Shaping a minibinder for a pyridoxamine 5'-phosphate oxidase family protein

How does a small helical protein cover a surface that is partly oily and partly charged? Nonpolar groups favor close burial, while charged groups need water or a polar partner. The target, a pyridoxamine 5'-phosphate oxidase family protein, offers both across its strands, helices and loops.

Target sequence: MALSKEEREQFLAEPHTAALSVSAGDKRGPLTVPVWYQYAPGGEPWVLTGEGSRKHRLIETQGEFTLMVQRLDPTVRYVAVDGPVSRIEPGTDELLVEVTKRYLPPEAVEPYLEIARREHGPSVVIHMKPEHWLSADLGGF

Starting binder, 84 residues: GKKSKKEVIEAFLKILYSFIHGSGEIPPEFAGLTIEKLLKLIDENSDNYSDAMTDFMKKFFSELAQQFGLKNFKELAETLKNLQ

Modelled complex:
Amino acid sequence: MALSKEEREQFLAEPHTAALSVSAGDKRGPLTVPVWYQYAPGGEPWVLTGEGSRKHRLIETQGEFTLMVQRLDPTVRYVAVDGPVSRIEPGTDELLVEVTKRYLPPEAVEPYLEIARREHGPSVVIHMKPEHWLSADLGGF
Amino acid sequence: GKKSKKEVIEAFLKILYSFIHGSGEIPPEFAGLTIEKLLKLIDENSDNYSDAMTDFMKKFFSELAQQFGLKNFKELAETLKNLQ
């Protein structure tokens, strides 16, 4: 059963780990990887990733990508959204902190940030205009 | 040598960082680690983590394994290498 506009936007606003999918050309299936993202209803989702990463390069080439989120409890539900890239900007430490706090329990935030800051090269933030939605709630199993 | 409990958390966070930022490099000392064994290590060392941290680590690997159809950490690590 498909979700209403309000329901799908509210579900995407929850901090689920997303599958990001982007076309990888004629000889391969799409690149599909886990990502963290930020989203507020009515707005544009964004992802933070390493500059020059494969997902970054493919998104630049294709100009569009998909995010899909799901849960299995209390009911099986998914929301997928795709659309064109609206902007790509340099990533910032503030964005890294924001998305980290969205997903991690408080005691893991600073240890994770230490790793991220030690391991990082330049990053980019990629915004997408959400144009096409697919969703379903399949109930409990 | 034996892994300290702090080393387990740090390894988890390094692996998590690798997944989320797409580097795909897994620390060599974890190349033979299975998801079942990692979940066991998390359970056996729960006294050193909050319940929230323990629940997060277990949920993350369980959901990731389900999402990608993986049965152990070796399969997950190999899948991530192929996404590079």

The binder's first helix lays Leu13, Leu16, Tyr17 and Ile20 across a target surface that includes Trp36, Tyr112 and Ile115. Its third helix sets Phe56 against target Leu104 and Pro105, and Phe68 against target Pro34. All structures and binding effects here come from computation, not experiment. Each design applies swaps to the working design, the best binder so far.

Leu16→Asn/Ile20→Asn/Ala52→Ser/Ser62→Glu ranks worse than the starting binder. Binder Leu16 and Ile20 originally share target Trp36, and the variant cannot be placed reliably. Polar amides may be poor cover for that ring, although any of the swaps could contribute.

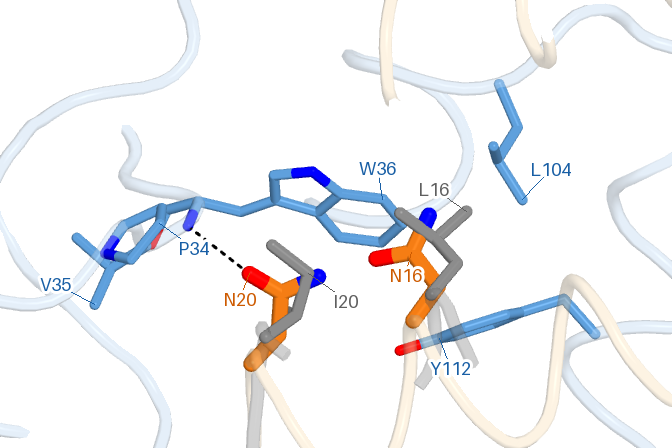
Ile20→Asn and Leu16→Asn near target Trp36 and Tyr112, with old side chains gray, new ones orange and target residues blue. Dashes in these pictures mark polar contacts in a single prediction; the text follows the consensus of the predictions, so the two can differ.

With Phe19→Tyr/Gly22→Trp/Gln67→Tyr/Phe68→Asp, predicted binding is reduced. Both replaced phenylalanines rest on target Pro34 in the working design. The variant's pose is uncertain, but a carboxylate is a plausible liability beside a nonpolar proline ring.

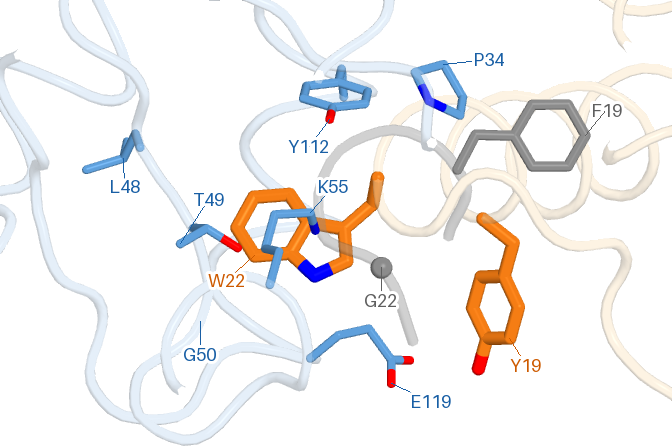
Gly22→Trp and Phe19→Tyr, overlaid on the earlier pose, near target Pro34 and Lys55.

Leu16→Lys/Ile20→Trp/Phe56→Lys/Phe68→Trp ranks worse. Charges replace the binder groups covering target Trp36 and Leu104, while bulky indoles replace other packing residues. Either could disrupt the fit, but there is no dependable pose to inspect.

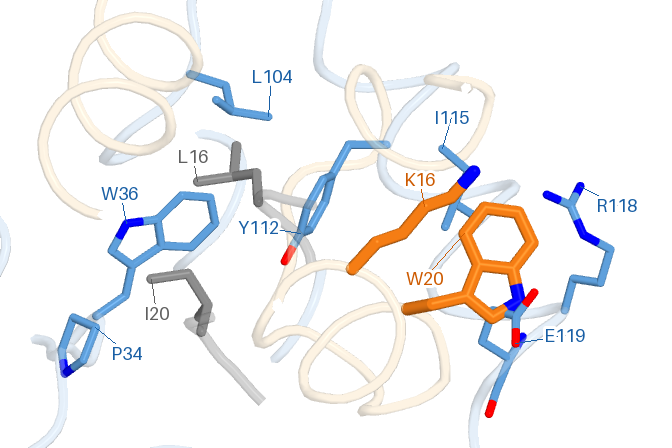
Ile20→Trp and Leu16→Lys, overlaid on the earlier pose, near target Trp36 and Tyr112.

Ile20→Glu/Gln67→Arg/Leu70→Phe/Gln84→Asn reduces predicted binding. Of the replaced residues, only Ile20 makes substantial contact, with target Val35 and Trp36. The cost of burying an acid there is the natural suspect, though the new geometry is unresolved.

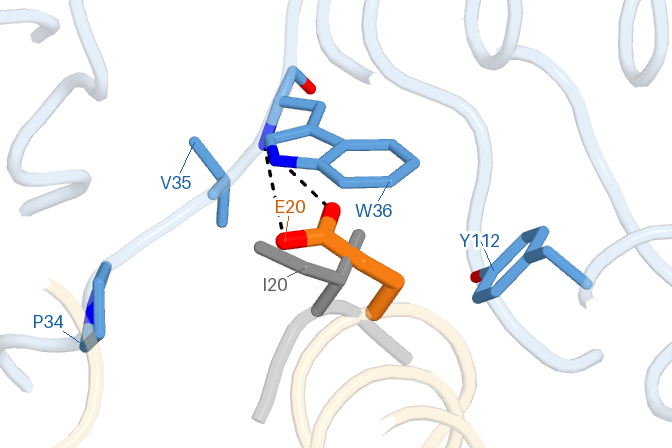
Ile20→Glu beside target Pro34, Val35 and Trp36.

Tyr49→Met/Ala52→Ser/Asn82→Asp/Leu83→Trp ranks better and becomes the working design. Where binder Ala52 only grazes target Pro105, serine hydrogen-bonds to target Glu107, and binder Asp82 forms a salt bridge with target Arg28. Binder Trp83 keeps leucine's contact with target Leu31, while Met49 has no steady partner. The new polar pairings may explain the gain, but neither is tested alone.

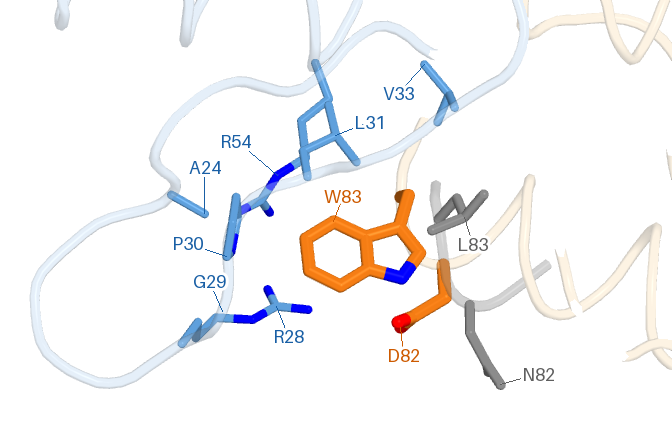
Leu83→Trp and Asn82→Asp near target Arg28, Leu31 and Val33.

For Leu16→Ile/Asp51→Pro, predicted binding is improved, and both swaps carry forward. Binder Ile16 keeps target Trp36 but gives up target Tyr112, and position 51 has no lasting contact before or after. The contacts do not explain the improvement. Proline may steady the start of the binder's third helix.

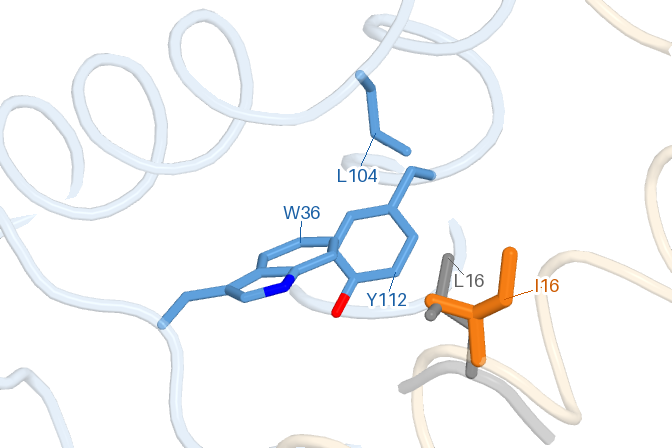
Leu16→Ile among target Trp36, Leu104 and Tyr112.

Gly24→Lys/Ser50→Lys/Phe68→Val ranks worse than this working design. Binder Phe68 now spans target Ala19, Thr32, Val33 and Pro34, and the shorter valine holds none of them. Binder Lys50 lies against target Glu107 without serine's hydrogen bond. Either loss could matter, and neighboring opposite charges evidently need not form a salt bridge.

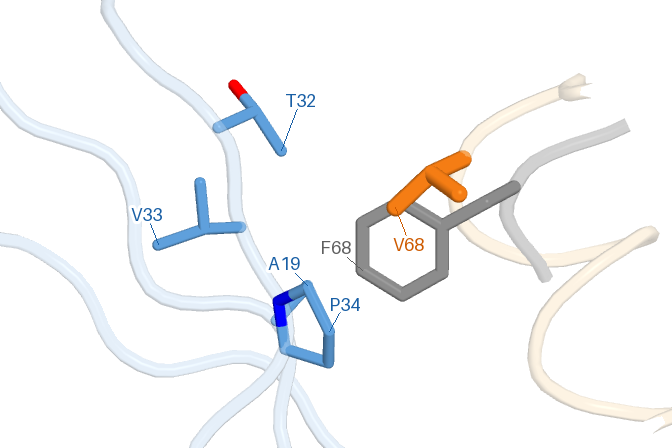
Phe68→Val beside target Ala19, Thr32, Val33 and Pro34.

Lys14→Tyr/Ile20→Phe/Phe56→Met/Gln67→Ile greatly reduces predicted binding. Binder Phe20 retains isoleucine's contacts with target Pro34, Val35 and Trp36 and adds Thr17. Binder Tyr14 still meets target Ile115, and Met56 still covers target Leu104 and Pro105. Contacts alone do not account for the drop; the new shapes may simply fit the same neighbors less well.

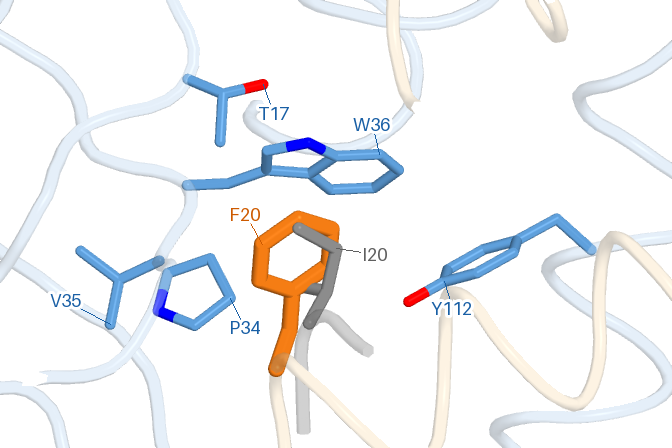
Ile20→Phe near target Thr17, Pro34 and Trp36.

The design with Leu13→Trp/His21→Asp ranks worse. Binder Trp13 stays on target Ala108 and Tyr112 but trades Pro111 for Leu104. At binder position 21, a hydrogen bond to target Tyr112 gives way to a backbone hydrogen bond with target Lys55. The first helix may sit less comfortably as a result.

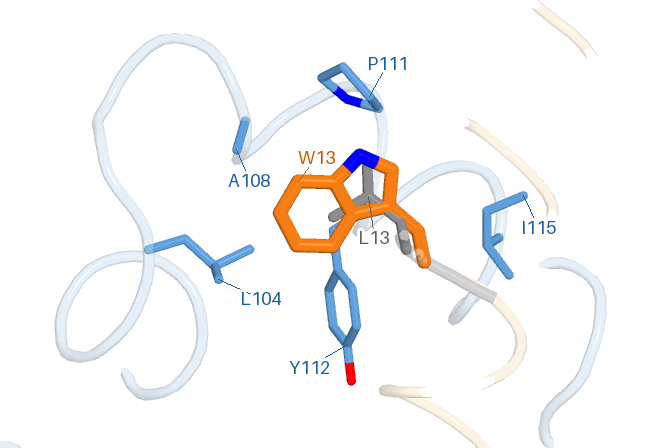
Leu13→Trp among target Leu104, Ala108, Pro111 and Tyr112.

With Ile20→Asn/His21→Glu/Gln84→Asn, predicted binding is reduced. Binder Asn20 keeps target Trp36 and hydrogen-bonds to target Tyr112, but releases target Pro34 and Val35. Binder Glu21 lacks histidine's bond to that tyrosine. The new polar contact apparently does not repay these losses.

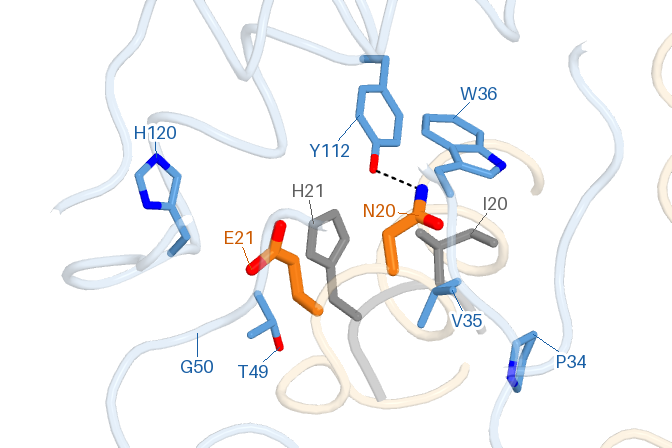
Ile20→Asn and His21→Glu near target Trp36, Thr49 and Tyr112.

Phe19→Tyr/Phe60→Arg/Gln67→Leu ranks far worse. Binder Tyr19 gains packing against target Pro34, as does Leu67 against target Thr17 and Gln70. However, binder Phe60's contact with target Trp36 is exchanged for an arginine hydrogen bond to the backbone of target Tyr103. Putting charge in place of that aromatic cover may outweigh the additions.

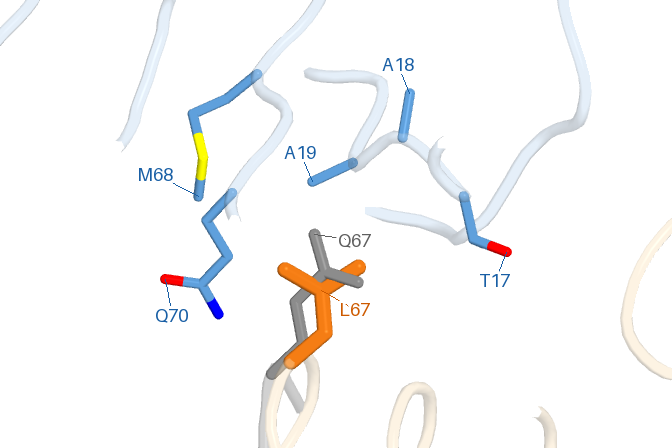
Gln67→Leu near target Thr17, Met68 and Gln70.

After Ile16→Met/Ser52→His/Phe68→Thr/Asp82→Trp, predicted binding is sharply reduced. Binder Met16 leaves target Trp36, Thr68 loses the strand patch around target Pro34, and His52 drops the bond to target Glu107. New packing by His52 on target Pro105 and Trp82 on target Arg28 seems too little to compensate.

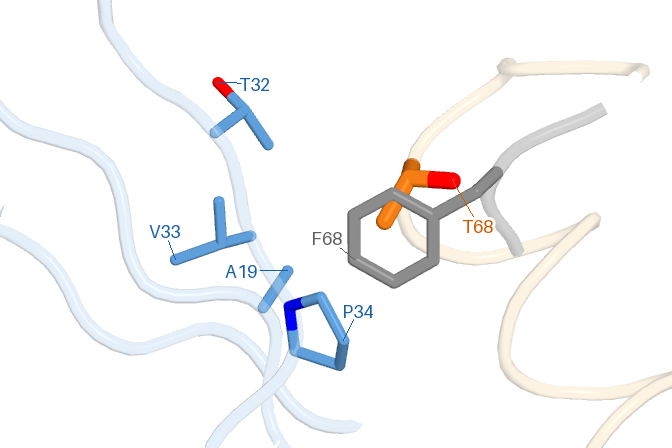
Phe68→Thr beside target Ala19, Val33 and Pro34.

Tyr17→Ile/Ile20→Gly/Phe60→Gln/Phe68→Trp ranks far worse. The swaps remove the binder's ring from target Tyr112 and Ile115 and strip nonpolar cover from target Trp36. No trustworthy pose emerges, so blaming lost packing remains an inference. Glycine may also loosen the helix.

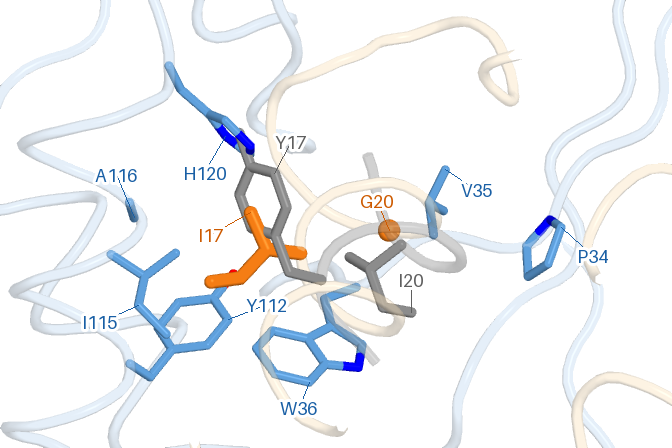
Tyr17→Ile and Ile20→Gly near target Trp36, Tyr112 and Ile115.

Lys14→Met/Ile20→Phe/Phe56→Ile/Phe60→Met strongly reduces predicted binding. The original side chains touch target Ile115, Trp36, Leu104 and Pro105, but the variant's placement is uncertain. Every incoming residue is nonpolar, which suggests that shape matters as well as hydrophobicity.

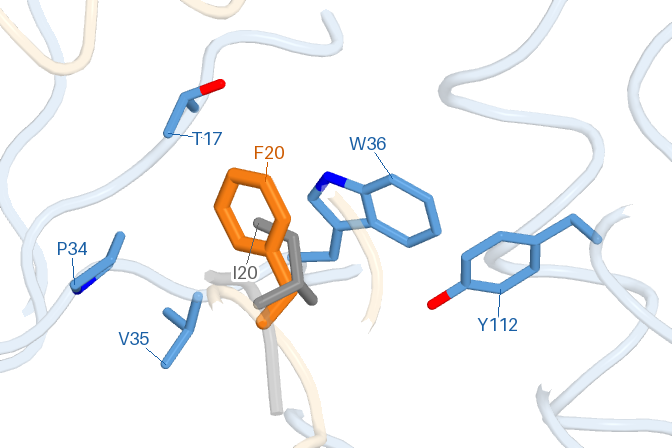
Ile20→Phe beside target Val35, Trp36 and Tyr112.

The pair Tyr17→Leu/Ile20→Arg ranks far worse. Binder Leu17 keeps target Tyr112, Ile115 and Ala116, but loses tyrosine's reach to target Glu119 and its hydrogen bond to the backbone of target His120. Binder Arg20 makes hydrogen bonds with target Thr49 and Tyr112 while giving up target Pro34 and Val35, probably a poor exchange in nonpolar surroundings.

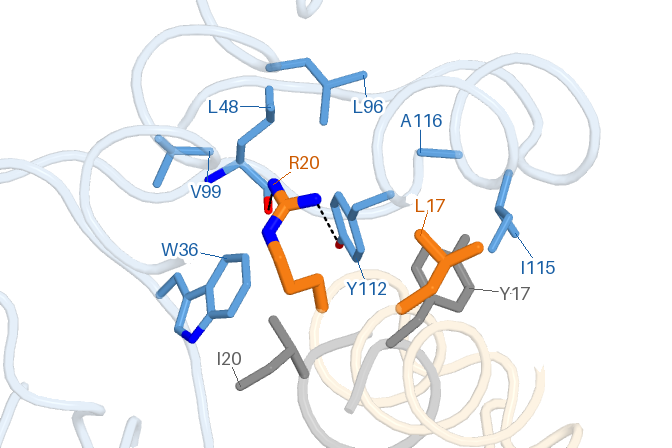
Ile20→Arg and Tyr17→Leu near target Trp36, Leu48 and Tyr112.

For Lys2→Glu/Ile20→Lys/Asp55→Glu, predicted binding is greatly reduced. Binder positions 2 and 55 make no steady target contact in either form, which points toward position 20 without proving it responsible. Lysine retains only target Trp36, and its charge is probably costly to bury.

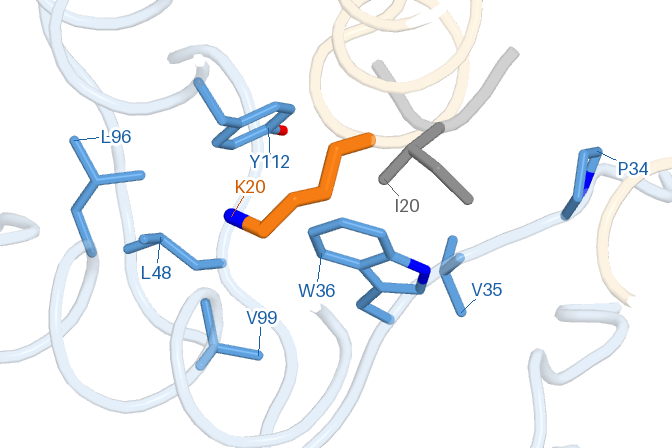
Ile20→Lys among target Pro34, Val35, Trp36 and Leu48.

Ile16→Arg/Phe68→Tyr ranks far worse. A charge replaces binder Ile16's nonpolar contact with target Trp36, and a hydroxyl extends the ring that covers the target's strands. Both groups may lack partners, though the pose is too doubtful to tell.

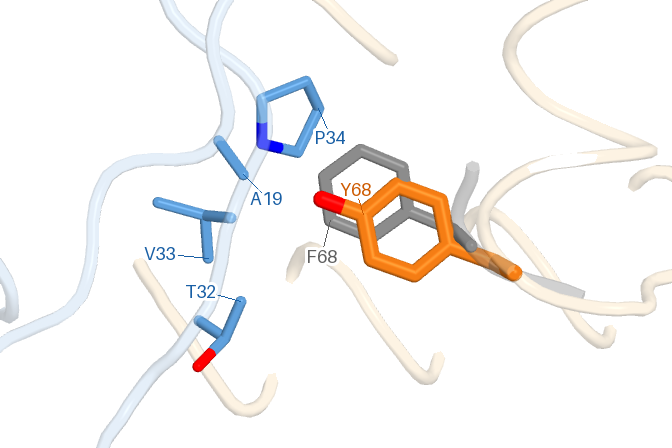
Phe68→Tyr, overlaid on the earlier pose, beside target Ala19, Thr32 and Pro34.

Glu10→Gln/Ser52→Tyr/Asp82→Tyr improves predicted binding, and the swaps are kept. Binder Glu10 merely brushes target Ile115, whereas glutamine lies against target Pro111 and Ile115 and hydrogen-bonds to target Glu114 and the Pro111 backbone. An amide can donate hydrogen bonds that a carboxylate cannot. Binder Tyr52 trades the bond to target Glu107 for packing on target Pro105, and Tyr82 makes a backbone hydrogen bond with target Arg54. The credit cannot be divided among them.

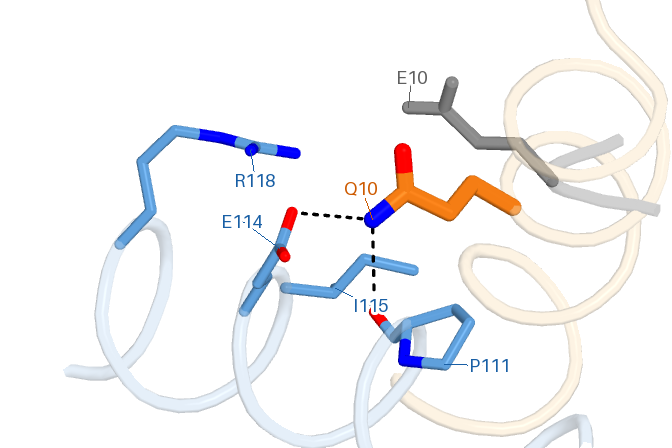
Glu10→Gln near target Pro111, Glu114 and Ile115.

This design is the best overall, ranking far better than the start, with a confidently predicted interface. It carries Glu10→Gln/Leu16→Ile/Tyr49→Met/Asp51→Pro/Ala52→Tyr/Asn82→Tyr/Leu83→Trp.

Final binder: GKKSKKEVIQAFLKIIYSFIHGSGEIPPEFAGLTIEKLLKLIDENSDNMSPYMTDFMKKFFSELAQQFGLKNFKELAETLKYWQ

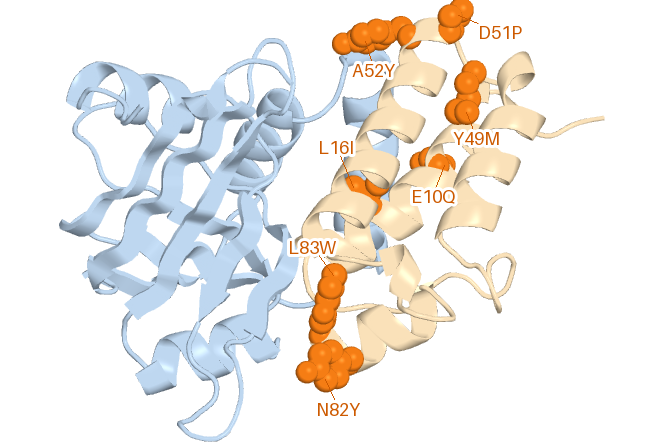
The final complex, with the target pale blue, the binder pale orange and side chains that differ from the start as orange spheres.

The predictions favor a closely fitted nonpolar center. On the binder, that means medium aliphatic side chains, Ile16 and Ile20, at target Trp36, with Leu13 and Tyr17 along the target helix bearing Tyr112. They favor phenylalanine at binder position 56 over target Leu104 and Pro105, at 68 over the strands around target Pro34, and at 60. The edge accepts more variety: binder Gln10 and Ser50 hydrogen-bond to target Glu114 and Glu107, binder Lys6 and Lys14 pair with target Glu114 and Glu119, and binder positions 52, 82 and 83 accommodate aromatic rings.

Because the swaps come in groups, the firmest warnings are the recurring ones. The predictions disfavor charged or polar residues at binder positions 16 and 20, glycine or a large ring at 20, and every tested replacement of binder Tyr17, Phe56, Phe60 or Phe68. They favor adding hydrogen bonds around the edge while leaving the central packing intact.